# Fitting a nanobody to an exposed strand of CheW

An exposed β-strand poses a mixed chemical problem. Its backbone offers hydrogen bonds only to a partner in the right geometry, while the greasy and charged side chains around it each prefer different company. The target here is the chemotaxis protein CheW from Eubacteriales, and the binder is a 124-residue nanobody.

Target sequence: MAAEVSKQYIIIYLNNIPHAIEIKYIESIIVMQNITRIPKAQSYFKGVINLRGDVVPVMSLRLRLKMDECDYTNSTRIIILKLEEHGAPVGVIVDAVKEVISLDDSDIEKLSYDETEEKASNSLGIGKYKDELISILNVPSIIGGEKKND

Starting nanobody: QVQLVESGGGLVQAGGSLKVSCAASGRTSDIEVMAWFRQAPGKEREFVSGIIEAGLPRYADSVKGRFTISRDNTKNTVSLQMDSLKPEDTAVYYCAADRSWPGSWTKPSDYDYWGQGTQVTVSS

A model of the two together, with the target as the first chain:
């Protein structure tokens, strides 16, 4: 086994700022489609879509990360994310999807915090790709929200 | 609303190489995934390779290491470089595309847009 520990990430853009999502969480990427609004949803939840017969909740990643919303364009995408468990899928709206990159552990500088702070943070660390610094998104924190210890 | 046109098929000897290409036109902003399927006589259509807009490729086990998929989002084309061809690679090769990347890649029913196909024949 060649365990060179190179993980693949998709680079997405929010307000022209690159972020990385590890591919293991990505079930699908789709172009925008009509979203059925859900009353009284949290501000970052936009509603639901019908994806091949499945009802999938969709959120604005911009709003989830406390950025301002923007109008959708031909580049706008919904990324369908799924955690490892039996995994209810969740869609996140991003401004654009750019490319796939591979990063080794040596390319990632983790922020120094304990396990509790890591679970609460929306970022797992900073990846260096060429001459750019890219925030590695903490998918479980983003789509799971704050979660009490059960 | 999306049209796919394949080209580059032909006859080639075993061990040889061939490149097939597919050009998309129409509402190409609706294309997230592009893929190649193939169908040999008497067999069901099977997945060969696919690639999403971000450049992530996937290969069927039977072609991995021999085939290379590439995509040019500016020209809305996908190409499949086929090396070390074998007689069992003989088939009609179809370009397919969809607005949704189905993470499974392999089901023809997940793809809304299809080309007419191009014949690839590998002689022994």
């Amino acid at each position: 086994m060649a365990a060179e520990v190179s993980k693949q990430y998709i680079i997405i853009y929010l307000n022209n700022i690159p972020h990385a999502i590890e591919i293991k969480y990505i079930e699908s990427i789709i172009v925008m489609q009509n979203i059925t609004r859900i009353p009284k949803a949290q501000s970052y939840f936009k509603g639901v879509i019908n994806l091949r017969g499945d009802v999938v909740p969709v959120m604005s990643l911009r709003l989830r990360l406390k950025m301002d919303e923007c109008d959708y364009t031909n580049s706008t995408r919904i990324i369908i994310l799924k955690l490892e468990e039996h995994g209810a899928p969740v869609g996140v709206i991003v401004d654009a999807v750019k490319e796939v990159i591979s990063l080794d552990d040596s390319d990632i500088e983790k922020l120094s915090y304990d396990e509790t702070e890591e679970k609460a943070s929306n970022s797992l660390g900073i990846g260096k790709y060429k001459d750019e610094l890219i925030s590695i998104l903490n998918v479980p924190s983003i789509i799971g929200g704050e979660k009490k210890n059960d | 609303q999306v049209q796919l046109v394949e080209s580059g098929g032909g006859l080639v000897q075993a061990g040889g190489s061939l490149k097939v290409s597919c050009a998309a036109s129409g509402r190409t902003s609706d294309i997230e995934v592009m893929a190649w399927f193939r169908q040999a006589p008497g067999k069901e259509r099977e997945f060969v390779s696919g690639i999403i807009e971000a450049g992530l490729p996937r290969y069927a086990d039977s072609v991995k290491g021999r085939f290379t998929i590439s995509r040019d989002n500016t020209k809305n084309t996908v190409s499949l470089q086929m090396d070390s061809l074998k007689p069992e690679d003989t088939a009609v090769y179809y370009c397919a595309a969809d607005r949704s990347w189905p993470g499974s890649w392999t089901k023809p029913s997940d793809y809304d847009y299809w080309g007419q196909g191009t014949q690839v024949t590998v002689s022994s």

Numbering runs sequentially along each chain and follows no antibody scheme. All structures are computed, and each reported effect rests on a model's assessment of the predicted interface, not on measurement.

At the start, the binder's CDR3 residues Arg99, Ser100 and Trp101 lie along the target strand from Ser28 to Val31. The binder's Asp98 and Asp110 pair with the target's Arg52, and its Glu32 and Glu53 with the target's Arg77. Each variant is compared with the parent sequence, meaning the best design so far.

## The loops around Ile23, Asn74 and Arg77

What does the CDR2 mutation L56F do to predicted affinity for the target? It lowers it sharply. The binder's Leu56 rests against the target's Ile23, but with phenylalanine the model cannot settle on a bound arrangement. Both side chains are hydrophobic, so the rigid, bulkier ring may be the wrong shape.

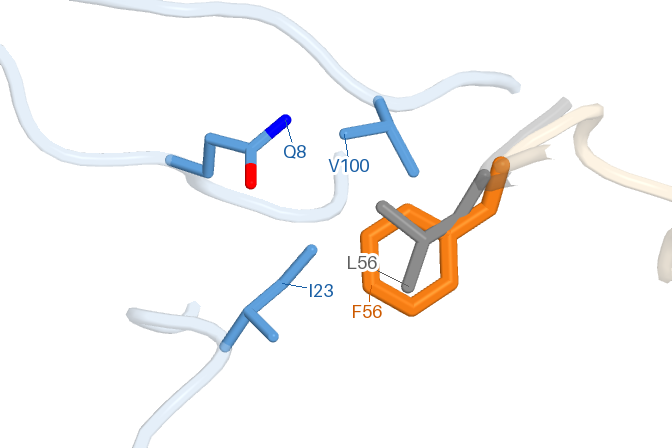
L56F beside the target's Gln8, Ile23 and Val100, with the old side chain gray, the new one orange and target residues blue. Each close-up shows one of several predicted models, with close polar atoms joined by dashes; the text follows the consensus of the predictions, so the two can differ.

True or false: E32M, in CDR1, is predicted to weaken binding? False; computed binding barely shifts. The binder's Glu32 packs against the target's Ile29 and forms a salt bridge with Arg77, whereas methionine simply packs against both. Elsewhere, the binder's Trp101 lets go of the target's Ser28, and Asp110 stops packing against Arg52. Nonpolar contact apparently can stand in for this charge pair, though the parent keeps glutamate.

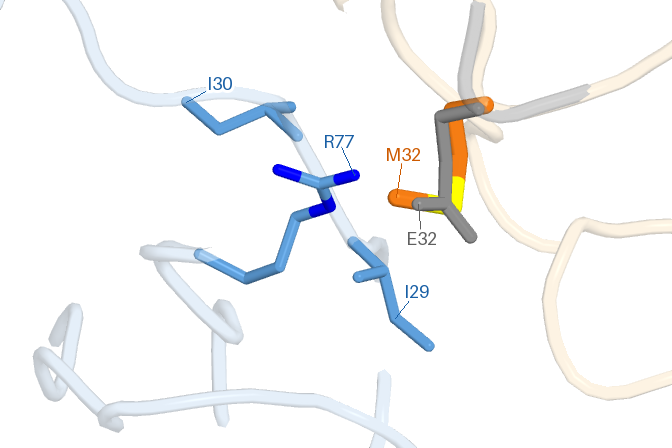
E32M with the target's Ile29, Ile30 and Arg77.

In which direction, if any, does the CDR3 mutation Y111F move predicted binding? Steeply downward. The binder's Tyr111 has no lasting contact with CheW, yet removing its hydroxyl leaves the complex without a reliable model. Contacts do not explain this; the hydroxyl might help hold the loop in shape.

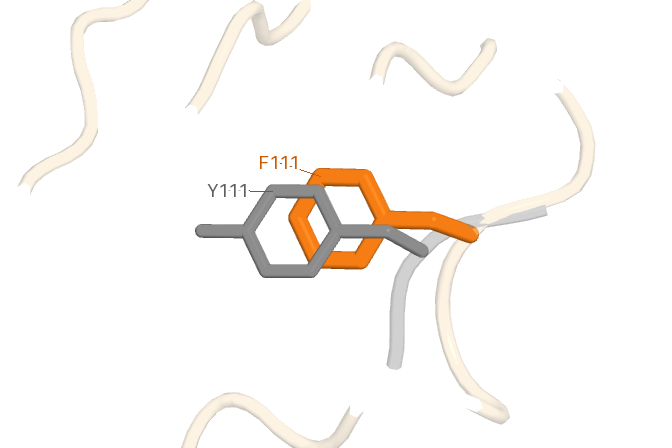
Y111F, with no target residue near enough to be drawn.

Does the L56D variant lose predicted affinity? Yes, a great deal. Aspartate puts a charge where the binder's leucine meets the target's nonpolar Ile23, and no dependable binding mode emerges. Taken with L56F, this suggests that the position needs both hydrophobicity and a leucine-like shape.

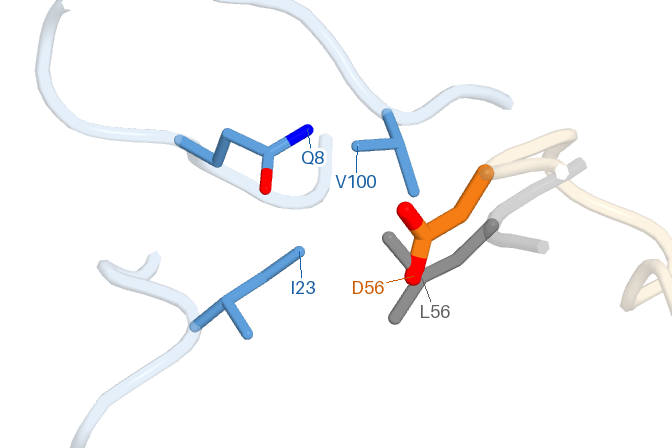
L56D near the target's Gln8, Ile23 and Val100.

What happens to modelled affinity with D30K, in CDR1? It falls a long way. The binder's Asp30 only grazes the target's Val31, and the lysine variant cannot be placed with confidence. So faint a contact explains little, although a positive charge may be unwelcome on a face that approaches target arginines.

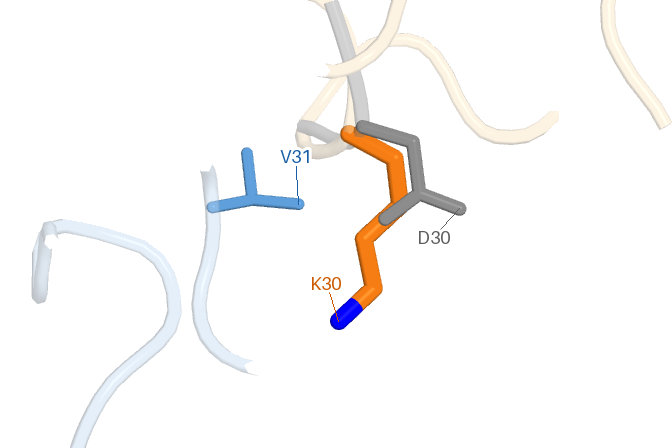
D30K next to the target's Val31.

True or false: S29F, also in CDR1, makes a weaker binder in the model? False; it makes a much stronger one. The binder's residue 29 lies against the target's Asn74 both before and after. A broad ring can cover more of that loop residue than serine can, which probably accounts for the gain. S29F joins the parent sequence.

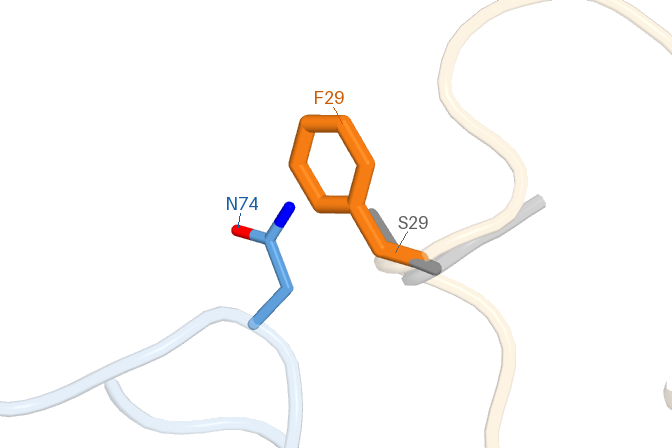
S29F against the target's Asn74.

Which way, if either, does computed binding go for the CDR2 variant E53R? Downward, and by a wide margin. The binder's Glu53 forms a salt bridge with the target's Arg77, and arginine brings a like charge close to it instead. The binder's Arg99 and Trp101 also lose backbone hydrogen bonds to the target's Val31 and Ser28, respectively. Repulsion at one spot seems to loosen the strand pairing as well.

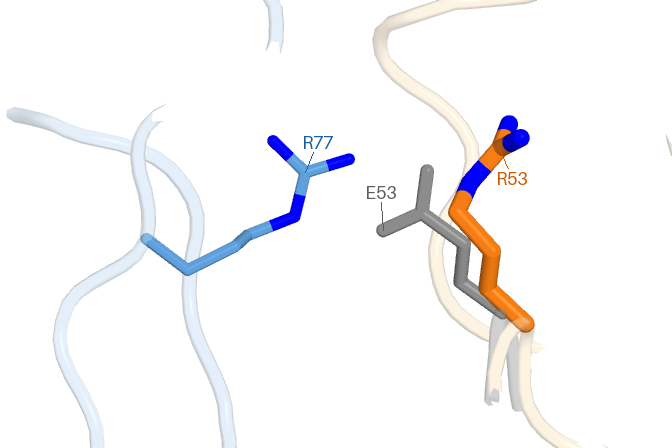
E53R facing the target's Arg77.

## CDR3 along the target strand

Does the G103R variant lose affinity in the prediction? Yes, heavily. The binder's Gly103, which follows Pro102, only brushes the target's Glu27. Arginine might seem a natural partner for that acid, but the model finds no convincing complex. Perhaps the loop, as it stands, needs glycine's flexibility or has no room for a long side chain.

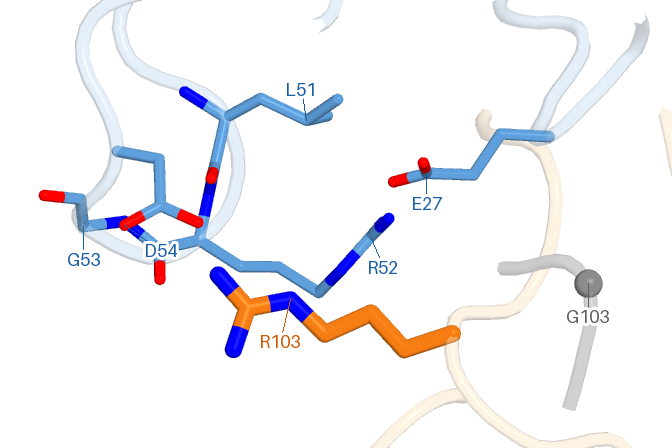
G103R laid onto the earlier design's pose, with the target's Glu27, Leu51, Arg52, Gly53 and Asp54.

What does P102S do to expected affinity? It raises it. The binder's Pro102 makes glancing contact with the target's Arg52, while serine sits just within reach of Glu27 and Ser28. The neighboring Trp101 loses its backbone hydrogen bond to Ser28. These contacts hardly explain a gain, but removing the proline ring may let the loop settle more comfortably. The parent sequence becomes S29F/P102S.

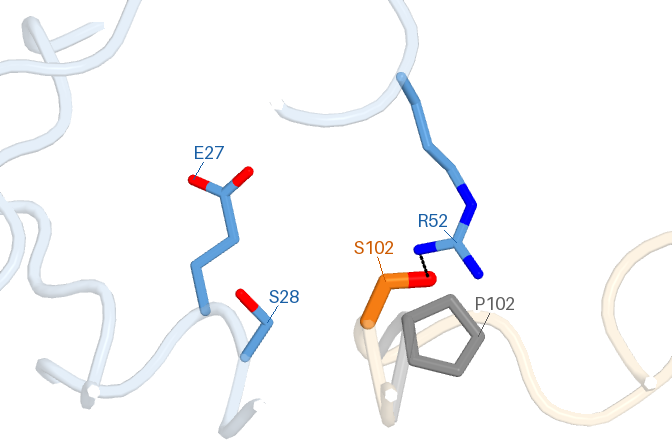
P102S among the target's Glu27, Ser28 and Arg52.

True or false: S100R is predicted to weaken binding? True, and severely. The binder's Ser100 tucks against the target's Ile30 in the middle of the paired stretch, and with arginine no trustworthy pose is found. A long cation is probably too large here, and the target's nearby Arg52 could repel it.

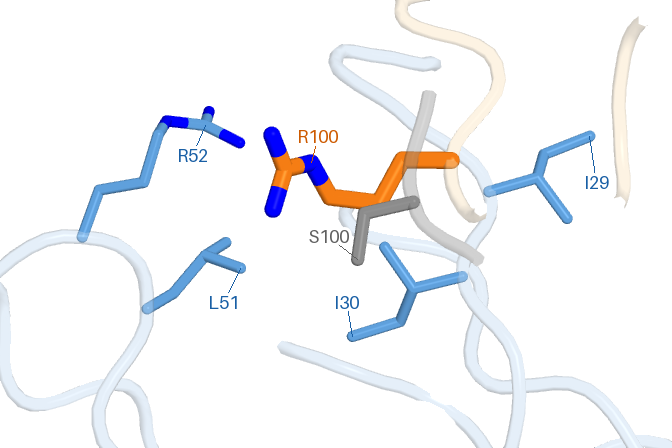
S100R with the target's Ile29, Ile30, Leu51 and Arg52.

In which direction, if any, does G103R move predicted binding when residue 102 is serine? Upward: it improves. Where glycine scarcely reaches the target's Glu27, the binder's Arg103 packs against it and makes a backbone-to-backbone hydrogen bond with it. Arg103 also hydrogen-bonds to the backbone of the target's Ile23 and Ile26, and the binder's Asp110 gains a backbone hydrogen bond to Arg52.

The two backgrounds in which G103R is tried differ only by P102S, so the same mutation has opposite predicted effects depending on its neighbor. Plausibly, serine frees the loop to extend its pairing along the strand. The parent sequence becomes S29F/P102S/G103R.

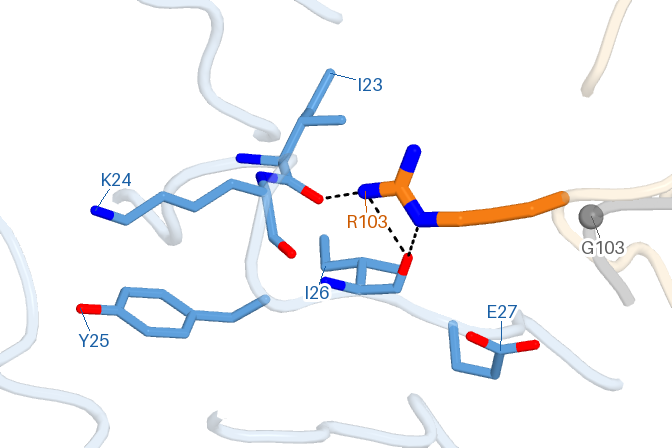
G103R alongside the target's Ile23, Lys24, Tyr25, Ile26 and Glu27.

## The flanks of the paired strand

Does the F29L variant lose modelled affinity? Yes, plainly. Leucine in CDR1 still lies against the target's Asn74, and the binder even gains a hydrogen bond from Ser102 to Glu27 and packing of Trp105 against Arg52. Since phenylalanine outperforms both serine and leucine, its broad, flat surface seems to matter beyond hydrophobicity alone. Phe29 stays.

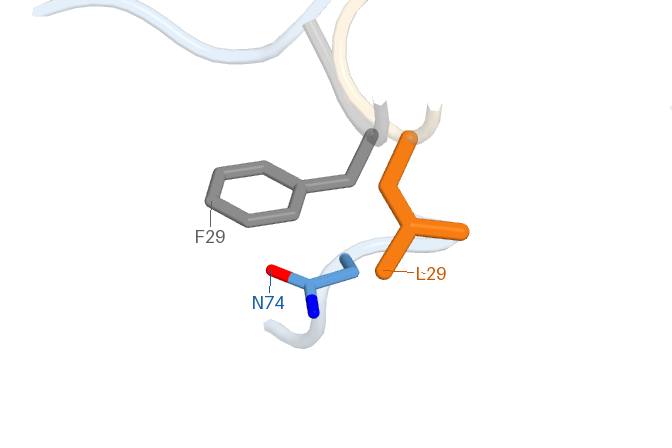
F29L against the target's Asn74.

What does the CDR3 mutation D98P do to computed affinity? It lowers it greatly. The binder's Asp98 forms a salt bridge with the target's Arg52, and the proline variant yields no credible docked structure. Proline removes both the charge and a backbone NH while restricting the chain at the base of the loop, so the cause cannot be singled out.

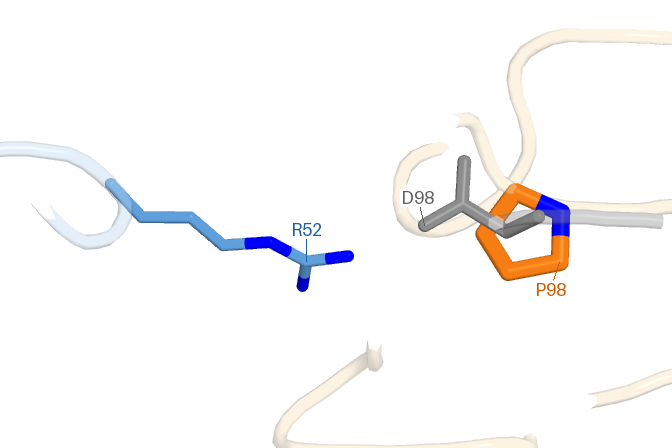
D98P laid onto the earlier design's pose, near the target's Arg52.

True or false: R103K makes a weaker predicted binder? False; there is little change. Lysine keeps the packing and backbone pairing with the target's Glu27 but lacks arginine's hydrogen bonds to Ile23 and Ile26. Meanwhile, the binder's Ser102 gains hydrogen bonds to Glu27, Trp105 packs against Arg52, and Asp98 loses its salt bridge.

What the two residues share, a long basic side chain and the pairing with Glu27, appears to count most. The tolerated loss of the salt bridge also hints that D98P disturbs more than charge. The parent retains Arg103.

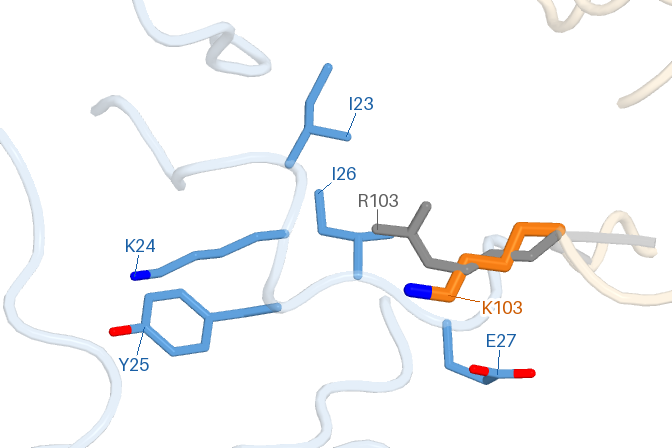
R103K with the target's Ile23, Lys24, Tyr25, Ile26 and Glu27.

Which way, if either, does S102T shift predicted binding? Neither way to any real extent. Like the binder's serine, threonine lightly touches the target's Glu27 and Ser28, and it also skims Arg52. The extra methyl group is tolerated, consistent with a position that shapes the loop more than it grips the target. Ser102 remains.

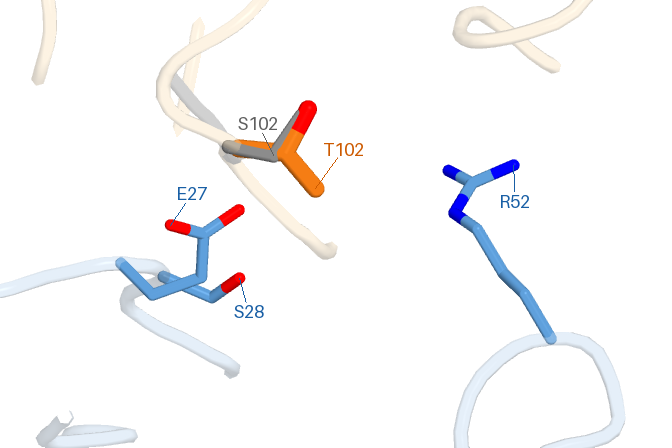
S102T near the target's Glu27, Ser28 and Arg52.

Does the CDR2 variant A54K lose predicted affinity? Yes, drastically. The binder's Ala54 packs against the target's Glu99 and pairs backbone to backbone with Val100. Lysine could in principle attract Glu99, yet the model can no longer position the nanobody with any certainty. The close backbone approach probably leaves too little space, and the target's Lys98 is also nearby.

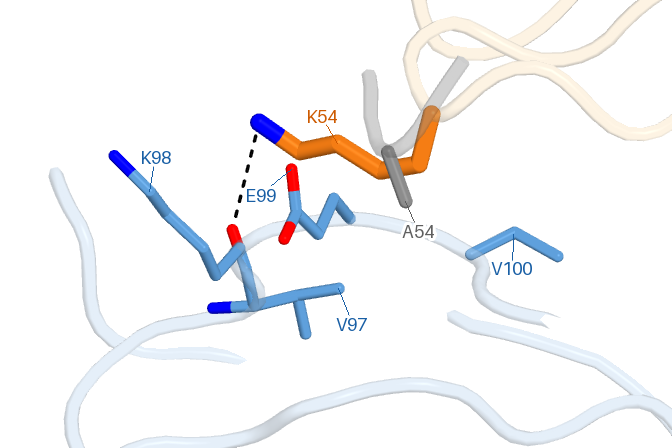
A54K beside the target's Val97, Lys98, Glu99 and Val100.

## What this surface asks of a binder

The best design overall is S29F/P102S/G103R. It has a confidently modelled interface and is predicted to bind far better than the starting nanobody.

Final sequence: QVQLVESGGGLVQAGGSLKVSCAASGRTFDIEVMAWFRQAPGKEREFVSGIIEAGLPRYADSVKGRFTISRDNTKNTVSLQMDSLKPEDTAVYYCAADRSWSRSWTKPSDYDYWGQGTQVTVSS

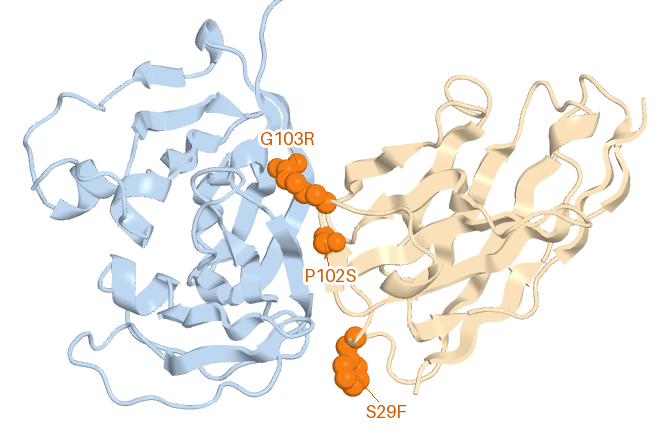
The final complex, with the target pale blue, the binder pale orange and the side chains that differ from the start as orange spheres.

The predictions favor a CDR3 that pairs with the backbone of the target's Glu27, Ile29 and Val31 through binder residues 103, 101 and 99. Within that stretch, they favor a small residue at 100, serine or threonine at 102 and, once Pro102 is gone, arginine or lysine at 103. Trp101 packs along the strand, though no variant tests it.

Around this core, the modelled preferences are an aromatic ring at binder position 29 against the target's Asn74, an acid at 53 facing Arg77, a small residue at 54 against Glu99, and leucine at 56 against Ile23. Position 32 accepts glutamate or methionine, while Asp98 and Asp110 complement the target's Arg52.

The predictions argue against long positive side chains at binder positions 30, 53, 54 and 100, a ring or an acid at 56, proline at 98, and arginine directly after Pro102. They also favor keeping the hydroxyl of Tyr111, even though that residue has no steady contact with CheW.